A lysine at the end of a helix marked this site on the Gp47 protein, offering a binder a positive charge, a long aliphatic stem and an accessible backbone. Beside it lay a patch of leucines and a loop carrying an isoleucine and an aspartate. Everything said here about binding, structures and outcomes alike, comes from computed models rather than measurement.

Target sequence: MNLEEVKESRLNELEKKYKPIIEAYNDTVEMVNSIEIKDNDSIDIIICKLYILTNNVNVTLKLLSKSEYRINNRKVNSSDISEILNSISKKETNQIKAFAKKQFLNNKKKSIKLC

Starting nanobody, numbered sequentially rather than by an antibody scheme: QVQLQESGGGLVQAGGSLRVSCAASGRLFFLYSVAWFRQAPGKEREFLAAMTFNDRILYGDSVRGRFTISRDYAKNSVDLQLDGLRPEDTAVYYCAAKLLVGPPNAPGSNFYWGQGTQVTVSS

This is the structural model for those sequences.
């Protein structure tokens, strides 16, 4: 292995490690900046938008608890938020829902990394 | 998307108190940060107080200790209690709101504004 091959191998390792992180950052910044919350958005869209913006189910719930939104004629709880996010298909075509689902799955992976 | 209407202004003697209220329309008002400003004739709008969408409070230096901001999510309202009023507090009082922003310290074109309520303090 010559010096040019050693350098190329090192640069490929850096790209493999960091490029996905940079792309995820750029994609998330673009999504966050594009979000508009509208009066006629459905509760599941509101939940997705707030989850994208806060990156936290409990913070999303705290914001919604101040609203008049209801699920099954009661105030929204954290199980409702998690269930809505879980119910989104991995093949979802709505860009807001799809992004919220991807973010939720990524956060679950991080919490499972205990061993 | 939100509409704001102020009320509670009027004429009061120096040393007196008033409560001005900002009532909002729209089911998303719970996500808005709200601020109170005032403007006397020939002067720039002055920041008085703000409450963020996540319940953080900020006061302007000239009114700290005399004015108190409060919020009622069930009534979609943000109130400003004006205590220890002085003739120099005479102004039109405005509320302003902006979606999911930190406390606004200066007026901007991106805020939704109410029409204002007149507060007049006699000596």
């Amino acid at each position: 292995m010559n010096l040019e091959e050693v350098k190329e191998s090192r640069l490929n390792e850096l790209e493999k490690k960091y490029k996905p992180i940079i792309e995820a950052y750029n994609d998330t910044v673009e999504m966050v900046n594009s979000i508009e919350i509208k009066d006629n958005d459905s509760i599941d869209i509101i939940i997705c938008k707030l989850y994208i913006l806060t990156n936290n189910v409990n913070v999303t719930l705290k914001l919604l608890s101040k609203s008049e939104y209801r699920i099954n004629n009661r105030k929204v709880n954290s199980s409702d938020i998690s269930e809505i996010l879980n119910s989104i298909s991995k093949k979802e075509t709505n860009q807001i829902k799809a992004f919220a689902k991807k973010q939720f799955l990524n956060n679950k992976k991080k919490s499972i990394k205990l061993c | 998307q939100v509409q704001l209407q102020e009320s509670g202004g009027g004429l009061v003697q120096a040393g007196g108190s008033l409560r001005v209220s900002c009532a909002a329309s729209g089911r998303l008002f719970f996500l808005y940060s709200v601020a109170w400003f005032r403007q006397a004739p020939g002067k720039e709008r002055e920041f008085l107080a703000a409450m963020t969408f996540n319940d953080r409070i900020l006061y302007g230096d000239s009114v700290r200790g005399r004015f108190t901001i409060s919020r009622d999510y069930a009534k979609n309202s943000v109130d400003l209690q004006l205590d220890g009023l002085r003739p120099e507090d005479t102004a039109v009082y405005y509320c302003a709101a902006k979606l999911l922003v930190g406390p606004p310290n200066a007026p901007g074109s991106n805020f939704y504004w109410g029409q204002g309520t007149q507060v007049t303090v006699s000596s």

That lysine, the target's Lys66, formed a salt bridge with the binder's Asp55 and also met its Phe53 and Tyr73. The binder's CDR1 loop spanned the rest of the site, with Arg27 and Leu28 at the target's Ile37–Asp39 loop and Phe30 and Leu31 on the leucines. Each variant was compared with the parent sequence, the best design up to that point. All swaps were in the binder.

## Branched side chains at 31 and 99

Swapping Leu31 to Ile and Leu99 to Val was predicted to weaken binding greatly. In the parent sequence, Leu31 of CDR1 nestled among the target's Ile37, Leu50 and Leu63, while Leu99 of CDR3 only grazed Ile37. The variant could not be placed reliably. Branching nearer the backbone may have spoiled the fit, but neither swap could be blamed alone.

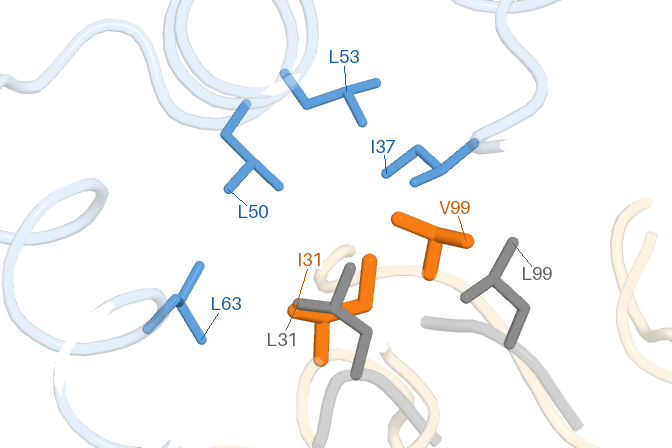
Leu31 to Ile and Leu99 to Val near the target's Ile37, Leu50, Leu53 and Leu63, with old side chains gray, new ones orange and target residues blue. Here and below, any dashes link polar atoms that lie close in one sampled model; the text follows the consensus of the predictions, so the two can differ.

## Aspartate at 27, methionine at 31

With Arg27 to Asp and Leu31 to Met, the variant badly underperformed in silico. Arg27 had rested against the target's Asp39 and Tyr69, and no dependable complex emerged after the swaps. An acid beside Asp39 could be repelled, and flexible methionine might fill leucine's place less snugly.

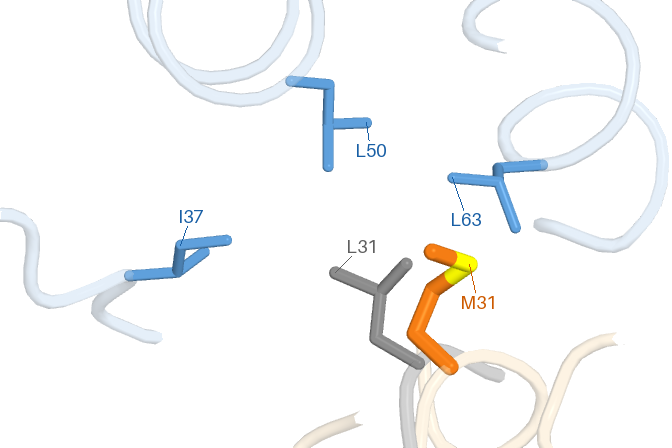
Leu31 to Met, overlaid on the parent's pose, with the target's Ile37, Leu50 and Leu63.

## Phenylalanine at 28

Leu28 to Phe was expected to hurt severely. The leucine had lain along the target's Ile37, Lys38 and Asp39, whereas the variant had no well-defined binding mode. This lone swap suggested that a rigid ring suited the loop poorly.

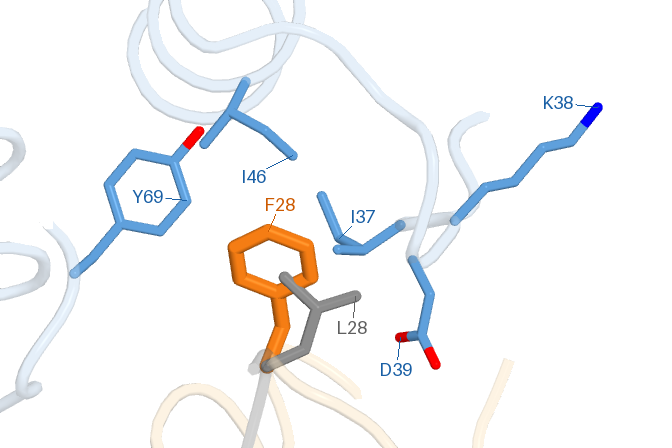
Leu28 to Phe beside the target's Ile37, Lys38, Asp39, Ile46 and Tyr69.

## Glutamine at 27, phenylalanine at 31

A variant combining Arg27 to Gln with Leu31 to Phe was predicted to bind far more weakly. Its placement was too uncertain to yield contacts. Glutamine removed a positive charge near the target's Asp39, and phenylalanine may have crowded the space between Ile37, Leu50 and Leu63. Either could have been responsible.

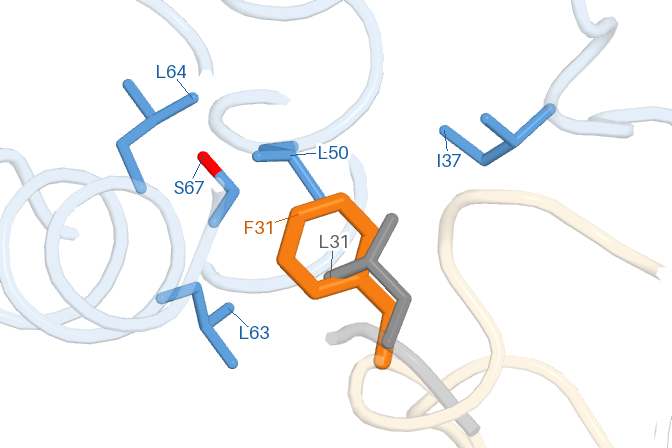
Leu31 to Phe among the target's Ile37, Leu50, Leu63, Leu64 and Ser67.

## Methionine at 54

Asn54 to Met, in CDR2, was predicted to tighten binding. Asparagine had merely brushed the target's Lys66, but methionine lay against Val59, Lys62 and Leu63. These residues, counting the lysine's stem, presented a greasy helical surface that a long nonpolar side chain could plausibly cover better than a short amide. Met54 joined the parent sequence.

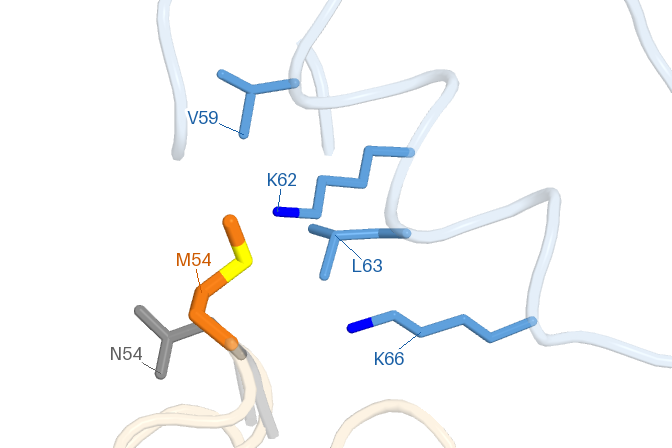
Asn54 to Met with the target's Val59, Lys62, Leu63 and Lys66.

## Threonine at 28, leucine at 103

The variant carrying Leu28 to Thr and Pro103 to Leu outperformed the parent sequence in silico. Threonine kept leucine's contact with the target's Ile37 and Lys38 and hydrogen-bonded to Asp39 through both side chain and backbone. The backbone of the binder's Arg27 now bonded to Asp39 too.

A small hydroxyl-bearing residue thus seemed well matched to the acidic loop. Position 103, in CDR3, had no lasting target contact before or after, though an indirect contribution could not be excluded. Both swaps were carried forward.

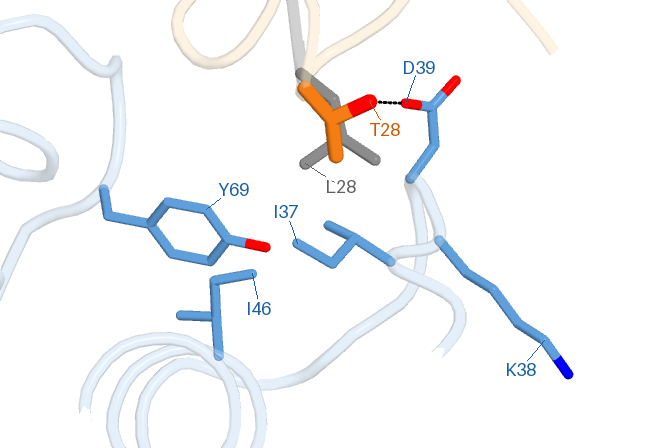
Leu28 to Thr with the target's Ile37, Lys38, Asp39, Ile46 and Tyr69.

## Histidine at 26, glutamine at 28

Together, Gly26 to His and Thr28 to Gln were expected to hurt considerably. Histidine leaned on the target's Asp39, which glycine had hardly reached, while the binder's Arg27 stopped resting against it. Glutamine touched Ile37 and hydrogen-bonded to Tyr69 and the backbone of Lys38 and Asp39. These bonds may have been poor substitutes for threonine's, or CDR1 may have needed glycine's flexibility.

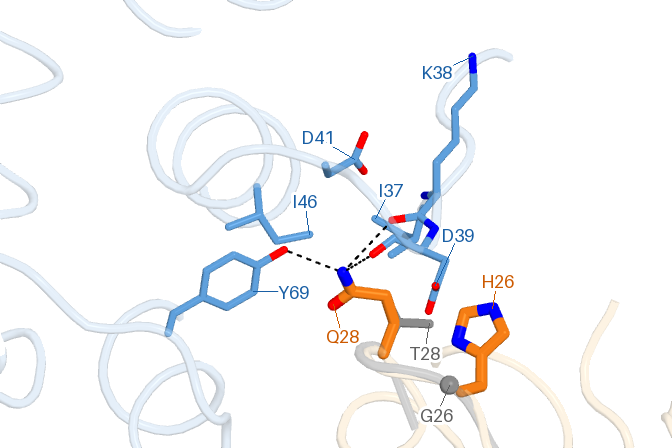
Thr28 to Gln and Gly26 to His near the target's Ile37, Lys38, Asp39 and Tyr69.

## Tyrosine at 28, glycine at 54

Predicted binding fell sharply with Thr28 to Tyr and Met54 to Gly. Tyrosine reached the target's Ile46 and the backbone of Asp41 but lacked threonine's bonds to Asp39, and glycine gave up methionine's hold on the helix. The binder's Arg27 and Phe30 left Tyr69, and Phe53 lost its backbone bond to Lys66. Both ends of the interface were disturbed, so the cost could not be apportioned.

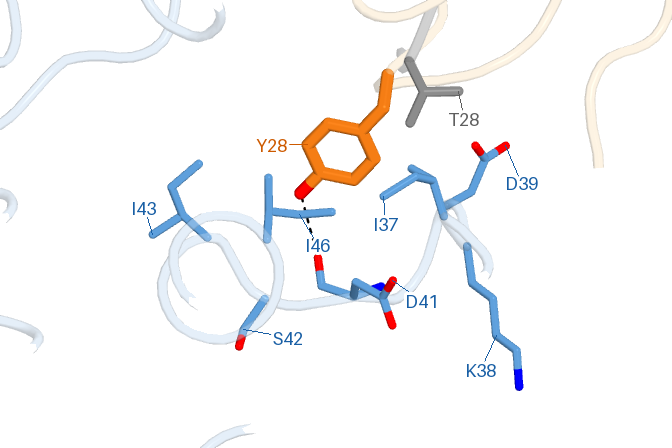
Thr28 to Tyr with the target's Ile37, Lys38, Asp39, Asp41 and Ile46.

## Lysine at 31

Leu31 to Lys underperformed by a wide margin in silico. Leucine's seat among the target's Ile37, Leu50 and Leu63 gave way to no trustworthy arrangement. Burying a charge there would mean shedding water without gaining a counter-charge, a likely reason for the result.

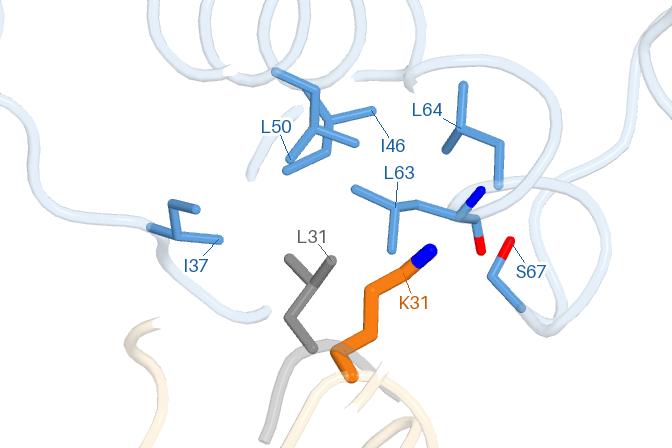
Leu31 to Lys, superposed on the parent's pose, with the target's Ile37, Ile46, Leu50 and Leu63.

## Phenylalanine at 100

Leu100 to Phe, in CDR3, left predicted binding essentially unchanged. The ring settled against the target's Ile37 and Leu53, which leucine had only skimmed, while the binder's Phe30 lost touch with Tyr69. Gain and loss may have cancelled, and the parent sequence kept its leucine.

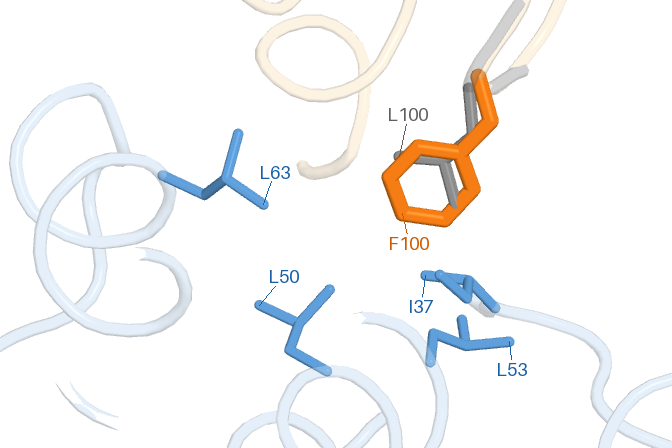
Leu100 to Phe near the target's Ile37, Leu50, Leu53 and Leu63.

## Aspartate at 27, asparagine at 99

Pairing Arg27 to Asp with Leu99 to Asn gave a variant predicted to bind much more weakly. Asparagine gained a hydrogen bond to the backbone of the target's Ile37, but Asp27 abandoned arginine's contacts with Asp39 and Tyr69. The binder's Thr28 also lost its backbone bond to Asp39, and Met54 slipped off Lys62. Repulsion between the aspartates was a plausible cause, although the swap was not tested alone.

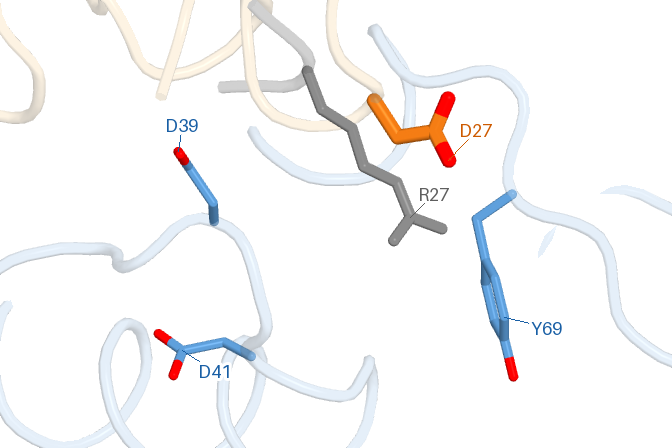
Arg27 to Asp with the target's Asp39, Asp41 and Tyr69.

## Leucine at 30, isoleucine at 99

Phe30 to Leu, along with Leu99 to Ile, was expected to hurt markedly. Phe30 had spread across the target's Leu63, Leu64, Lys66, Ser67 and Tyr69, while Leu99 was peripheral. No credible complex was found for the variant. Leucine was probably too small to replace the ring, though Ile99 may have contributed.

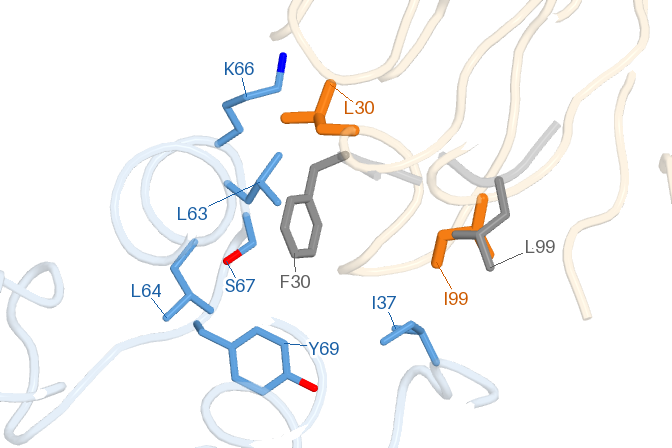
Phe30 to Leu and Leu99 to Ile with the target's Ile37, Leu63, Leu64, Lys66, Ser67 and Tyr69.

## Serine at 27, asparagine at 28

The swaps Arg27 to Ser and Thr28 to Asn left the variant heavily underperforming in silico. Both original residues had hydrogen-bonded to the target's Asp39, and without them the models did not settle on a pose. Being small and polar was apparently not enough to reproduce their joint fit.

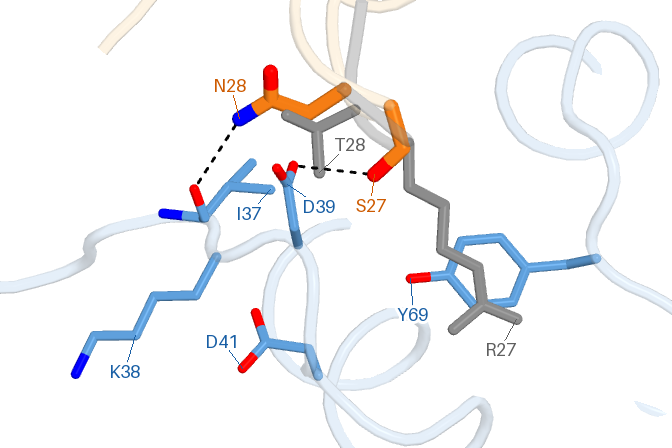
Thr28 to Asn and Arg27 to Ser near the target's Ile37, Lys38, Asp39 and Tyr69.

## Glutamine at 99, valine at 106

Leu99 to Gln and Ala106 to Val, both in CDR3, were together expected to help. Where leucine had scarcely met the target's Ile37, glutamine lay against it and hydrogen-bonded to its backbone. Position 106 stayed clear of the target, and the binder's Arg27 eased off Asp39 while keeping its backbone bond.

The amide offered the likelier explanation, without being isolated. Asn99 had made the same bond in a much poorer variant, but alongside Asp27. Both swaps entered the parent sequence.

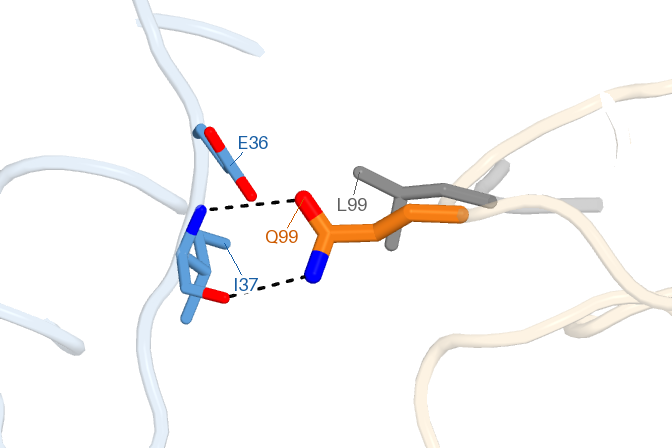
Leu99 to Gln beside the target's Glu36 and Ile37.

## Glutamate at 56, arginine at 104

Arg56 to Glu in CDR2 and Pro104 to Arg in CDR3 made no appreciable difference in silico. Neither position engaged the target consistently before or after, which probably explained why such drastic chemical changes were tolerated. They were not retained.

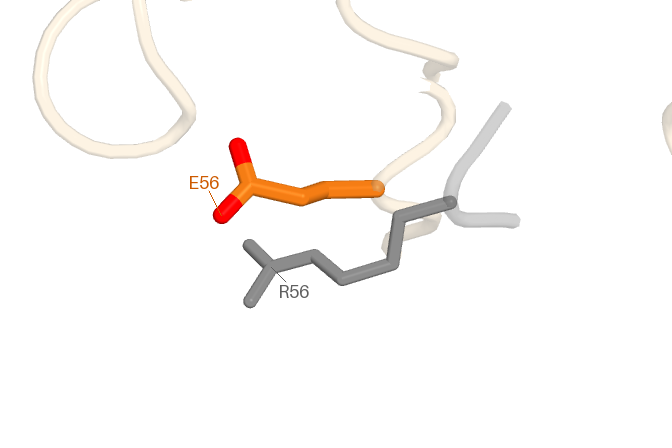
Arg56 to Glu, with no target residue close enough to be drawn.

## Tryptophan at 28

With Thr28 to Trp, the nanobody was predicted to bind more weakly. The indole reached the target's Ile43 and Ile46, and hydrogen bonds to the backbone of Lys38, Asp39 and Asp41 replaced threonine's. Meanwhile the binder's Arg27 and Phe30 both left Tyr69, as they had in the Tyr28 variant. A large ring seemed to shift CDR1, gaining new surface at the expense of the existing fit.

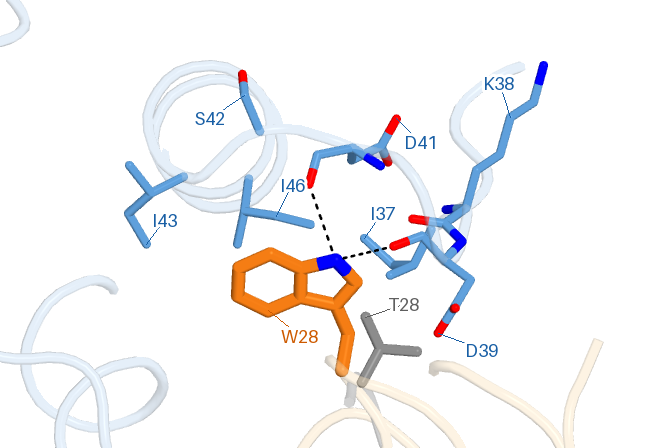
Thr28 to Trp with the target's Ile37, Lys38, Asp39, Asp41, Ile43 and Ile46.

## Serine at 27, methionine at 30

Arg27 to Ser combined with Phe30 to Met underperformed drastically in silico. Serine kept the backbone bond to the target's Asp39 but lost Tyr69. Methionine only brushed Lys66 and Ser67, surrendering the ring's contact with Leu63, Leu64 and Tyr69. The binder's Arg71 also came near the like-charged Lys66. Lost nonpolar contact was the likeliest cause, though the swaps could not be separated.

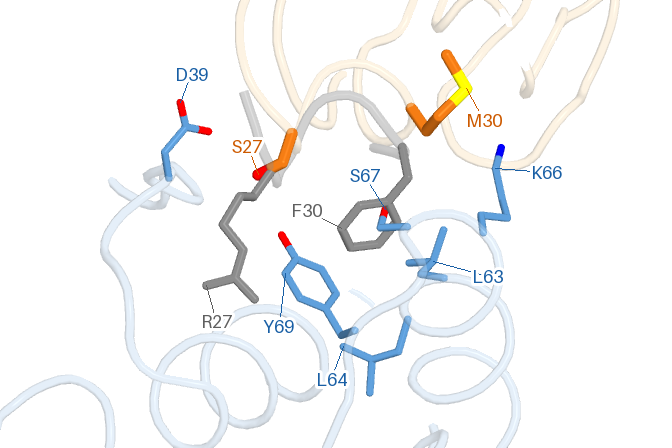
Phe30 to Met and Arg27 to Ser with the target's Asp39, Leu63, Leu64, Lys66, Ser67 and Tyr69.

## What the site favored

The best design carried Leu28 to Thr, Asn54 to Met, Leu99 to Gln, Pro103 to Leu and Ala106 to Val. It was predicted to bind far more tightly than the starting nanobody, with moderate confidence in the modelled interface.

Its sequence: QVQLQESGGGLVQAGGSLRVSCAASGRTFFLYSVAWFRQAPGKEREFLAAMTFMDRILYGDSVRGRFTISRDYAKNSVDLQLDGLRPEDTAVYYCAAKQLVGLPNVPGSNFYWGQGTQVTVSS

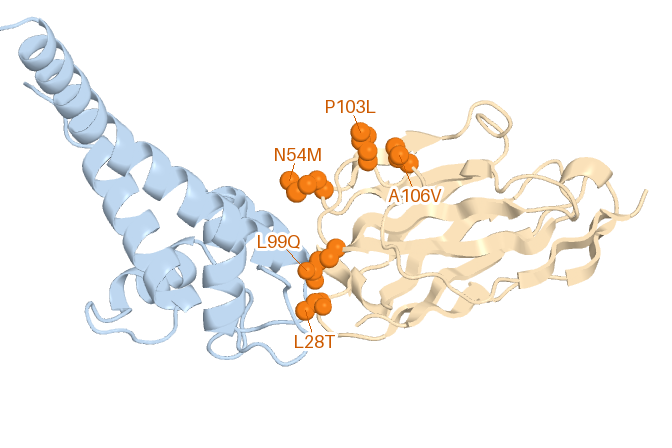
The whole final complex, with the target pale blue, the binder pale orange and side chains that differ from the start as orange spheres.

The predictions favored a nonpolar core on the binder: aromatic Phe30 across the target's Leu63, Leu64 and Tyr69, Leu31 among Ile37, Leu50 and Leu63, and Met54 against Lys62 and Leu63. The binder's Phe53, Asp55 and Tyr73 held the target's Lys66 in the best design as at the start, but were never varied.

At the target's loop, the models preferred precisely placed polar groups: the binder's Arg27 and compact Thr28 bonding to Asp39, and Gln99 bonding to the backbone of Ile37. Single swaps argued against charge at binder position 31 and bulky rings at 28. Paired swaps argued, less directly, against replacing Arg27, especially with an acid, or removing the ring of Phe30. Additional contacts were not favored when they displaced this arrangement.